# Designing a nanobody against ClpS

The target is ClpS from Umboniibacter, an adapter protein that delivers substrates to the ATP-dependent Clp protease.

Target sequence: MSDELIHFDGSTATLADKPALKKPPMYQVVMHNDDYTPMDFVVDVLMQIFFLDEAAATSVMMAVHQKGKGVAGIYPKDIAETKTMIVNQVAQEHEHPLKCDCEALPDDE

The site is mostly helical. One helix runs through Asp78, Thr82, Lys83, Met85, Ile86, Gln89 and Glu93, mixing greasy and polar side chains. Beside it lie Met47, Gln48 and Ile49 at the end of another helix, and Phe51 in the loop that follows.

The binder is a 115-residue nanobody, which starts as: QVQLVESGGGLVQAGGSLRLSCAASGFTSPIIWDAWYRQAPGKEREWVAAILTSSGSTKYADSVKGRFTISRDNAKNTVYLQMNSLKPEDTAVYYCYVLSKGDYWGQGTQVTVSA

This is the structural model for those sequences.
Amino acid sequence: MSDELIHFDGSTATLADKPALKKPPMYQVVMHNDDYTPMDFVVDVLMQIFFLDEAAATSVMMAVHQKGKGVAGIYPKDIAETKTMIVNQVAQEHEHPLKCDCEALPDDE
Amino acid sequence: QVQLVESGGGLVQAGGSLRLSCAASGFTSPIIWDAWYRQAPGKEREWVAAILTSSGSTKYADSVKGRFTISRDNAKNTVYLQMNSLKPEDTAVYYCYVLSKGDYWGQGTQVTVSA
Repeated sequence: MSDELIHFDGSTATLADKPALKKPPMYQVVMHNDDYTPMDFVVDVLMQIFFLDEAAATSVMMAVHQKGKGVAGIYPKDIAETKTMIVNQVAQEHEHPLKCDCEALPDDE
Repeated sequence: QVQLVESGGGLVQAGGSLRLSCAASGFTSPIIWDAWYRQAPGKEREWVAAILTSSGSTKYADSVKGRFTISRDNAKNTVYLQMNSLKPEDTAVYYCYVLSKGDYWGQGTQVTVSA
């Protein structure tokens, strides 16, 4: 019974000075539709930058096309901002107007 | 397997220069995008500079534009950050970031700029 559970010796472990148990604020990366970016480019971006498999990437691409926007992923702030910058830079280099932005999810405590 | 080894940090006086390196090894998929981030004590990690591997295109945070230069040696899979005209507010732990098939972060290297 070492550990775990509960006390002791170590157990409570609580470390008020260890805020690792607190969830960081989360951000969603939102991809926006345009009339010019090829659909296969959008799928490639979703697979390579957001690590979606082809089926999931196609579903998000279709949501972007049909609904005007789609959520590519949800991450802590620094990663969400990173993914946004990568998409926008890669799209710009391929001369596509594709854009992402990111927005905080509500803190529901 | 995958390793990111940062080096080049240290203590330097204001106005001085340092060059950071991040050597990447063990990647089985192409590296797409490299960046440097930094984190000062008590602050959130912030992006500093980035380079797109395919074209060499670079971008910089406004706070470092004109002073810092990111570059990449594709043959060595190594990304560099040349930091000139350093200021005390540049003091931070600097982290290398690599996008490949995954998000990869280095362990960080300390840069301390004294007045």

Residues are numbered sequentially along each chain, not by an antibody scheme. Every structure here is a computed model, and every binding outcome is a prediction, not a measurement. Each round makes substitutions in the current lead, the best binder so far, and is compared with it.

Round 1. Q: Is changing Tyr97 to Trp, at the base of CDR3, predicted to improve binding or to be a liability? A: It's a large predicted liability, and the starting design remains the lead. Tyr97 rests against the target's Thr82. With Trp, the model cannot place the binder reliably, so there are no new contacts to read. The larger indole ring may be too bulky this close to the helix.

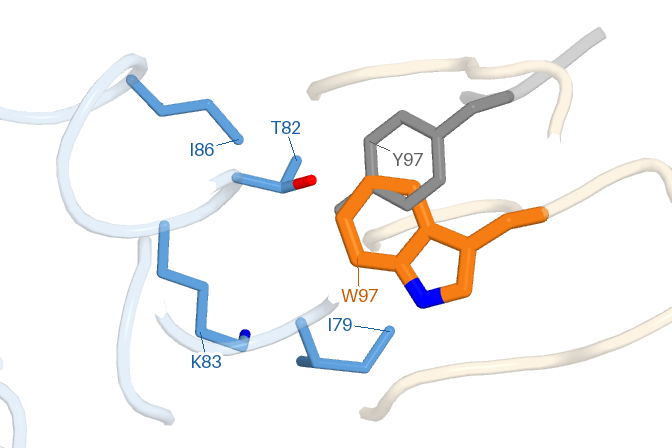
Tyr97 to Trp near target Thr82, Lys83 and Ile86, with the old side chain gray, the new one orange and target residues blue. Only one of the repeated predictions is pictured each time, with dashes for its possible hydrogen bonds; the discussion ignores those that don't recur across predictions.

Round 2. Q: Does Asp103 to Gln in CDR3 rate as positive, negative or null for predicted affinity? A: Negative, most likely, so it is dropped. Asp103 forms a salt bridge with the target's Lys83 and lies against its Phe51. The Gln variant has no dependable docked position. A plausible reading is that the neutral amide gives up the charge pairing and offers too little in exchange.

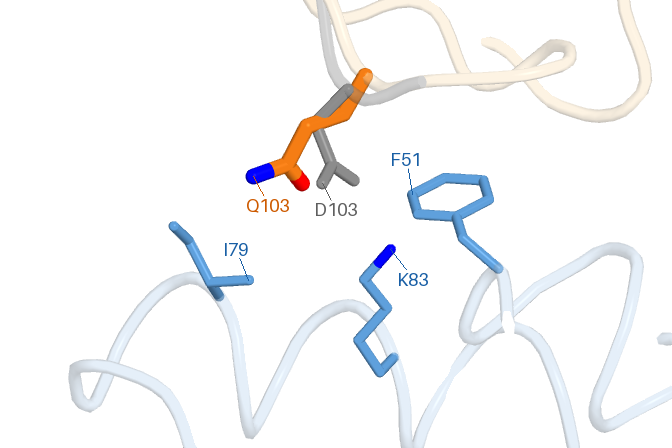
Asp103 to Gln, laid onto the earlier design's pose, with target Phe51, Ile79 and Lys83.

Round 3. Q: Should we expect Lys101 to Tyr, Gly102 to Ala and Asp103 to Tyr, all in CDR3, to improve, impair or maintain binding? A: They likely impair it, by a wide predicted margin, and the lead stays put. Lys101 and Gly102 only graze the target's Phe51, while Asp103 pairs with its Lys83. The variant's placement is too uncertain to interpret. It removes that charge pair, adds bulk and replaces a flexible glycine all at once, so no single substitution can be blamed.

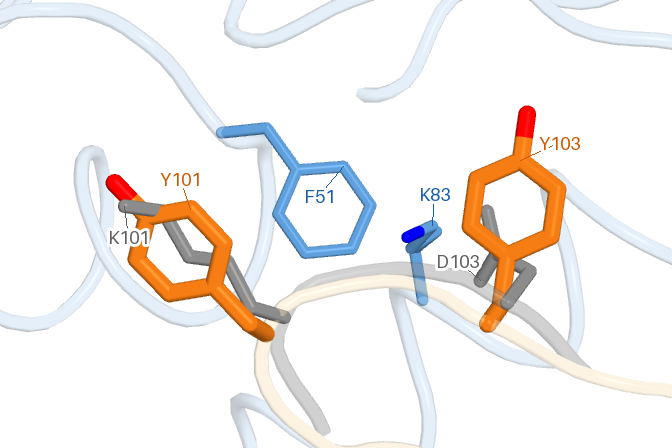
Asp103 to Tyr and Lys101 to Tyr, laid onto the earlier design's pose, with target Phe51 and Lys83.

Round 4. Q: Do Ser29 to Tyr and Trp33 to Tyr in CDR1, with Leu52 to Ile in CDR2, help or hurt predicted binding? A: They hurt, and none is kept. Position 29 makes no lasting contact either way, and Ile52 meets the same target residues as Leu did: Gln89, Val90 and Glu93. Trp33 covers the target's Thr82, Met85 and Ile86 and hydrogen-bonds to Gln89, whereas Tyr33 keeps only Ile86. That is the visible loss, though this round cannot show that it is the cause.

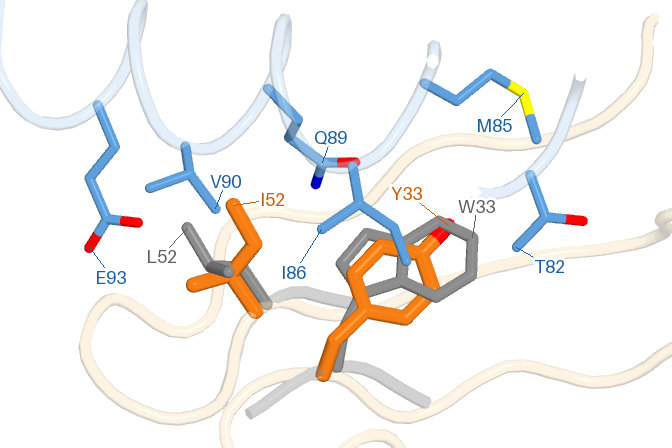
Trp33 to Tyr and Leu52 to Ile, with target Thr82, Met85, Ile86, Gln89, Val90 and Glu93.

Round 5. Q: How does Lys101 to Tyr, alone in CDR3, rate for predicted affinity? A: Positive, most likely, and this becomes the current lead. Lys101 only brushes the target's Phe51, but Tyr101 settles against its Gln48. Elsewhere, the binder's framework Arg45 gains a salt bridge to target Asp78. A ring may offer the helix end a better surface than a mobile lysine does. The result also suggests that Tyr101 was not, by itself, the trouble in round 3.

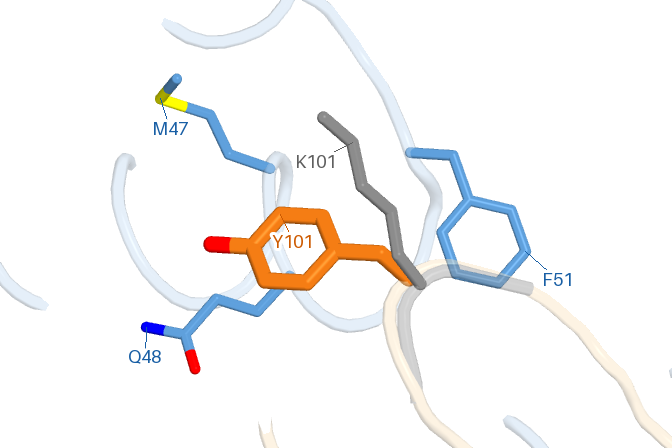
Lys101 to Tyr, with target Met47, Gln48 and Phe51.

Round 6. Q: Are Ser57 to Tyr in CDR2, plus Tyr101 to Asn and Asp103 to Val in CDR3, expected to improve, impair or maintain binding? A: They are predicted to impair it severely, and all are discarded. In the lead, Ser57 makes a backbone hydrogen bond with target Gln89, Tyr101 leans on target Gln48, and Asp103 pairs with target Lys83. The variant finds no convincing arrangement on the target. Both ends of the interface change together, so the damage cannot be apportioned.

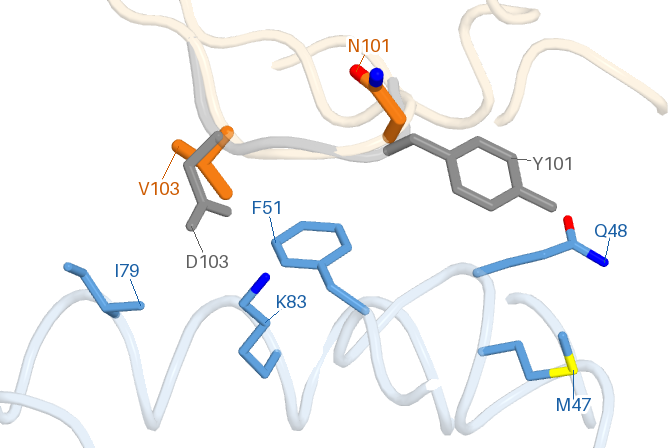
Asp103 to Val and Tyr101 to Asn, laid onto the earlier design's pose, with target Met47, Gln48, Phe51, Ile79 and Lys83.

Round 7. Q: Are Trp33 to Phe in CDR1, Ala50 to Pro in CDR2 and Leu99 to Asn in CDR3 a predicted benefit or a liability? A: They improve predicted binding, and all three enter the current lead. Phe33 keeps only target Ile86 from the broad footprint of Trp. Ala50 skimmed target Gln89, while Pro50 skims Met85 and Ile86. Leu99 sat among target Ile49, Phe51 and Ile86, and Asn99 stays against Phe51 while hydrogen-bonding to the Ile49 backbone.

The whole binder also shifts. Its framework Tyr37 reaches target Asp78, and its Trp47 meets target Thr82 and hydrogen-bonds to Glu81. In exchange, CDR2 gives up some contact with target Gln89 and Glu93. The smaller side chains at 33 and 99 may allow this reseating, but here the credit belongs to the set.

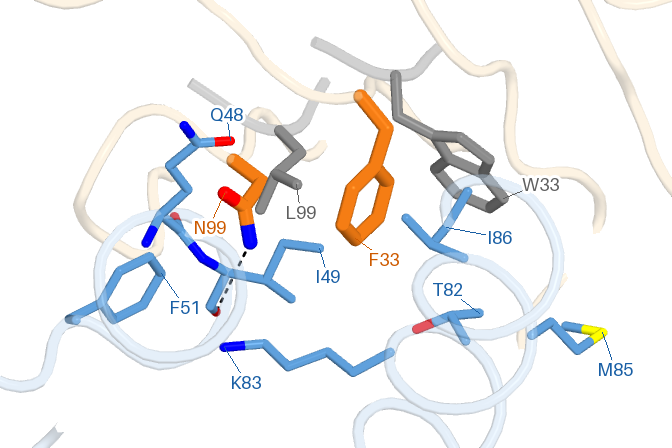
Leu99 to Asn and Trp33 to Phe, with target Gln48, Ile49, Phe51, Thr82, Lys83, Met85 and Ile86.

Round 8. Q: Is Tyr101 to His in CDR3 positive, negative or null for predicted affinity? A: Null, most likely, so Tyr stays. Tyr101 now lies against target Met47 and Gln48, while the smaller His makes only glancing contact with Met47 and Phe51. The binder's Trp47 picks up packing against target Glu81. Close contact at 101 appears to be dispensable in this pose, at least with another ring in place.

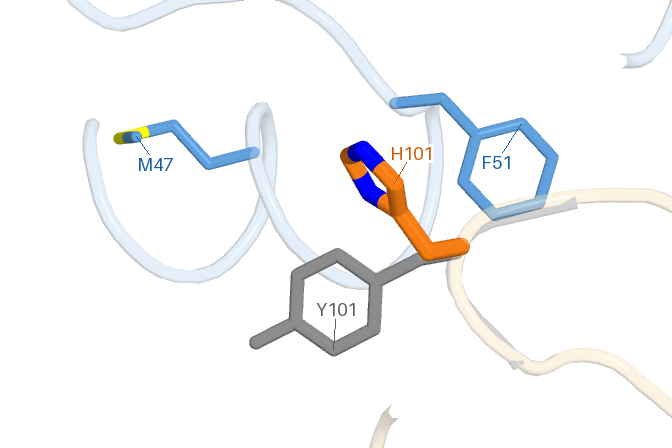
Tyr101 to His, with the old binder laid onto the new pose, beside target Met47 and Phe51.

Round 9. Q: What is the estimate for Ser55 to Asp in CDR2: improved, impaired or maintained binding? A: Predicted binding is impaired, and Ser is retained. Ser55 hydrogen-bonds to the target's Glu93, whereas Asp puts a negative charge right beside that carboxylate. The neighboring Ser57 also loses its hydrogen bond to Glu93 and its contact with target Gln89. Repulsion probably unsettles the loop, and new packing of Pro50 against target Thr82 and Met85 does not make up for it.

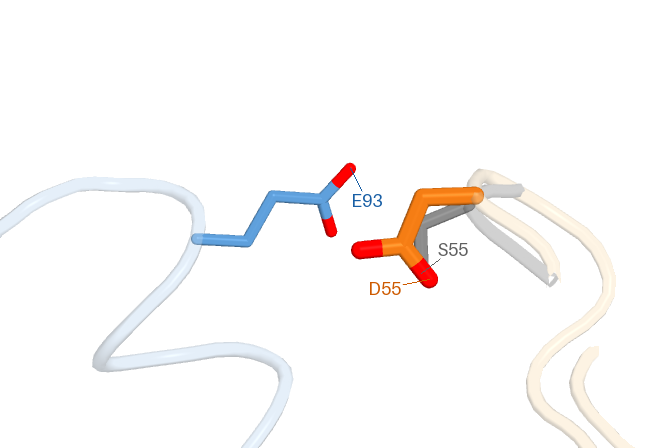
Ser55 to Asp, with the old binder laid onto the new pose, beside target Glu93.

Round 10. Q: Does returning Asn99 to Leu in CDR3 improve predicted binding, or is it a liability? A: It's a major predicted liability, so Asn stays. Leu touches target Ile49 and Phe51 but cannot make the side-chain hydrogen bond to the Ile49 backbone. The binder's Trp47 loses its hold on target Glu81 and Thr82, and Leu52 leaves target Ile86. Fresh packing from Phe33, Pro50 and Tyr97 on the target helix does not compensate.

This isolates one part of round 7. Alongside Phe33 and Pro50, Asn99 matters, probably because its directional bond helps set the pose. Even a greasy-looking patch can offer a polar backbone partner.

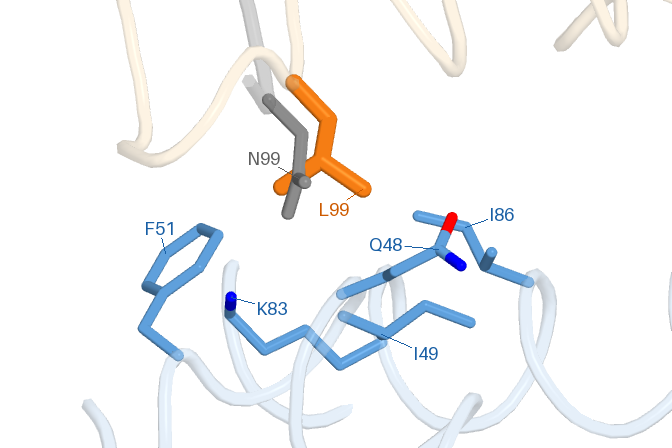
Asn99 to Leu, with target Gln48, Ile49, Phe51, Lys83 and Ile86.

Round 11. Q: How does Tyr97 to Met, at the base of CDR3, rate for predicted affinity? A: Positive, most likely, giving a new current lead. Tyr97 by now only grazes target Lys83, and Met97 has no consistent target contact. The gains appear elsewhere: the binder's Tyr37, Trp47 and Pro50 pick up target Ile79, Glu81 and Thr82, respectively. A slimmer, flexible side chain may let these neighbors close in, which would also fit the poor showing of Trp in round 1.

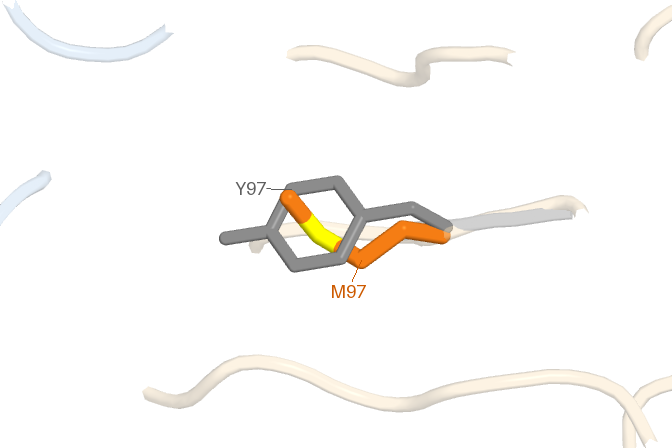
Tyr97 to Met, with the old binder laid onto the new pose and no target residue near enough to draw.

Round 12. Q: Is Asp103 to Val, alone in CDR3, expected to improve, impair or maintain binding? A: It is predicted to impair binding sharply, and it is dropped. The salt bridge to target Lys83 gives way to contact with target Phe51. The binder's Asn99 moves its hydrogen bonding from the target's Ile49 backbone to the Gln48 backbone and Lys83, and Phe33 loses touch with Lys83. Short, branched Val seems unable to replace what the charge provided.

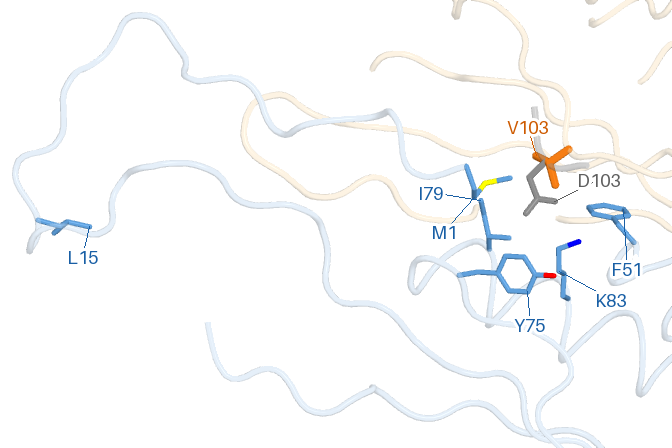
Asp103 to Val, with nearby target residues including Phe51, Tyr75, Ile79 and Lys83.

Round 13. Q: Does Asp103 to Met in CDR3 improve predicted binding, or is it a liability? A: Neither; it's neutral in the model, and the lead keeps Asp. The salt bridge goes, and Asn99 and Phe33 change just as they did with Val, so those changes alone cannot explain round 12. Met, however, stretches across target Phe51, Tyr75, Ile79 and Lys83. That broad packing plausibly pays for the lost charge pair.

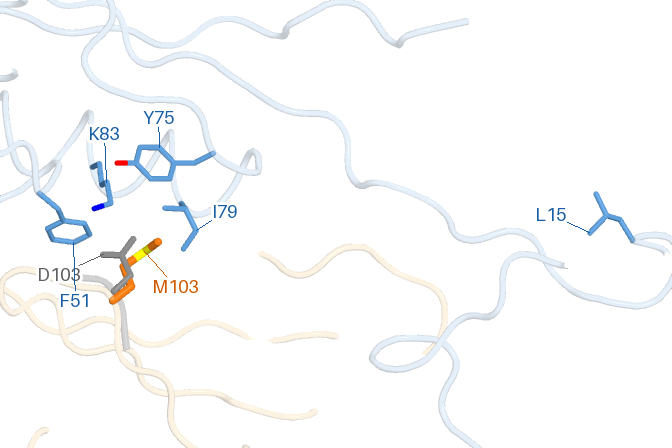
Asp103 to Met, with target Leu15, Phe51, Tyr75, Ile79 and Lys83.

Round 14. Q: Does Lys59 to Asn in CDR2 come out positive, negative or null for predicted affinity? A: Null, most likely, and Lys is left in place. Both side chains rest against the target's Met85. This modest contact seems to need neither the length of lysine nor its charge.

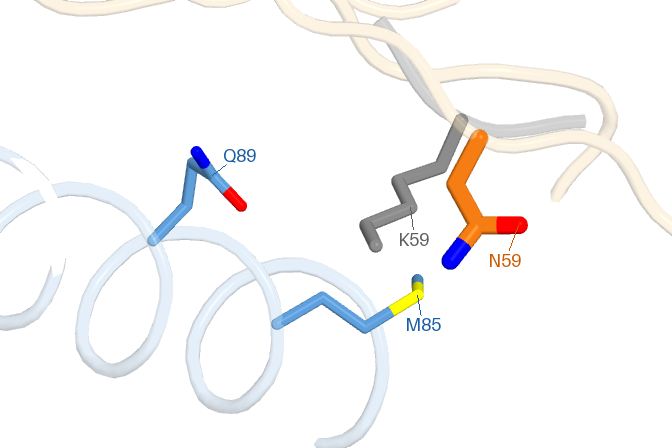
Lys59 to Asn, with target Met85 and Gln89.

Round 15. Q: Should Asp103 to Leu in CDR3 improve, impair or maintain modeled binding? A: It likely impairs it, so Asp remains. Leu trades the salt bridge for packing against target Phe51, Ile79 and Lys83, but misses the Tyr75 that Met reaches. Asn99 again switches to the target's Gln48 backbone, while the binder's Ile32 and Phe33 lose target Ile49 and Lys83, respectively. Leu falls between Val and Met, suggesting that a greasy replacement needs reach and flexibility.

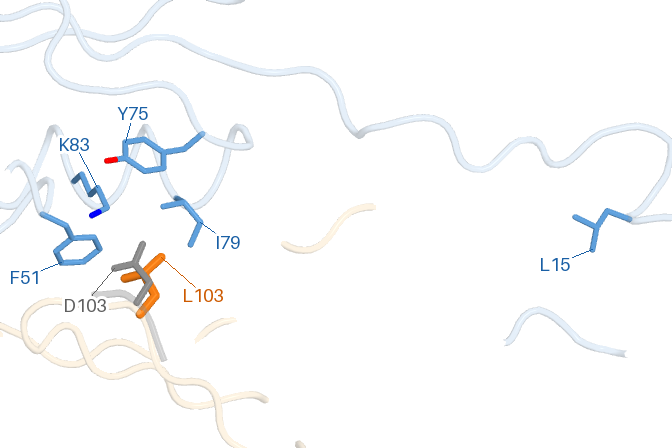
Asp103 to Leu, with target Leu15, Phe51, Tyr75, Ile79 and Lys83.

Round 16. Q: With Met97 now in place, is Tyr101 to His in CDR3 a predicted benefit or a liability? A: Neither; it's predicted to be neutral again, and Tyr stays. Tyr101 lies against target Met47 and Gln48, whereas His only brushes Gln48 and Phe51. The binder's Ile32 also loses target Gln48. The contacts thin out at no clear cost, so they don't explain the tie.

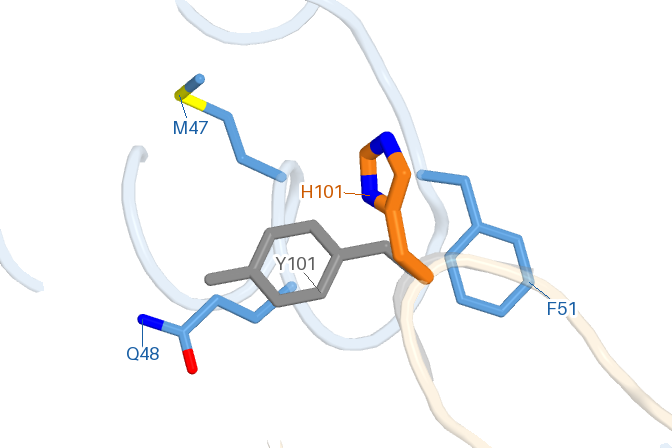
Tyr101 to His, with target Met47, Gln48 and Phe51.

The best design is the lead from round 11. It carries Trp33 to Phe, Ala50 to Pro, Tyr97 to Met, Leu99 to Asn and Lys101 to Tyr. Its predicted binding is far better than that of the starting design, and its interface is modeled with confidence.

Final sequence: QVQLVESGGGLVQAGGSLRLSCAASGFTSPIIFDAWYRQAPGKEREWVAPILTSSGSTKYADSVKGRFTISRDNAKNTVYLQMNSLKPEDTAVYYCMVNSYGDYWGQGTQVTVSA

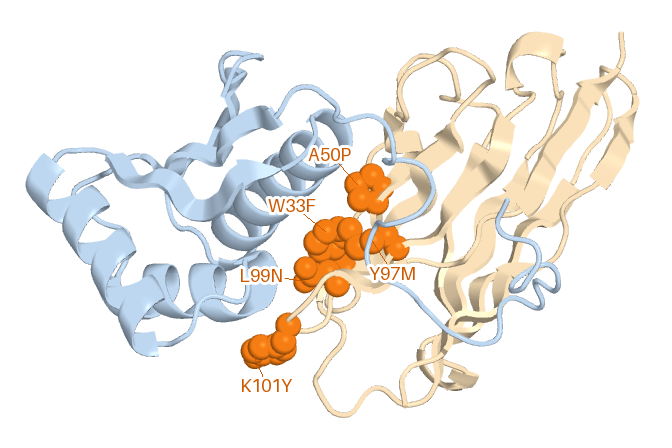
The whole final complex, with the target pale blue, the binder pale orange and side chains that differ from the start as orange spheres.

So what does ClpS want from a binder? The predictions favor an aromatic and greasy face along the target helix from Asp78 to Val90. Here the binder's Phe33, Tyr37, Trp47, Pro50, Leu52 and Trp105 supply it, with Arg45 pairing with target Asp78. At the helix's far end, they favor small hydrogen-bonding side chains, Ser55 and Ser57, facing target Glu93.

In CDR3, the models favor Asn99 for the target's Ile49 backbone and a slim Met at 97. Position 101 prefers Tyr to Lys and accepts His. Position 103 does best with Asp opposite target Lys83, or with a Met long enough to reach the surrounding hydrophobic surface. Position 59, in CDR2, takes Lys or Asn.

The predictions argue against a negative charge at 55, a bulky ring at 97, Leu at 99 in the final pose, and Gln, Val or Leu at 103, which lose the salt bridge without appearing to give enough back.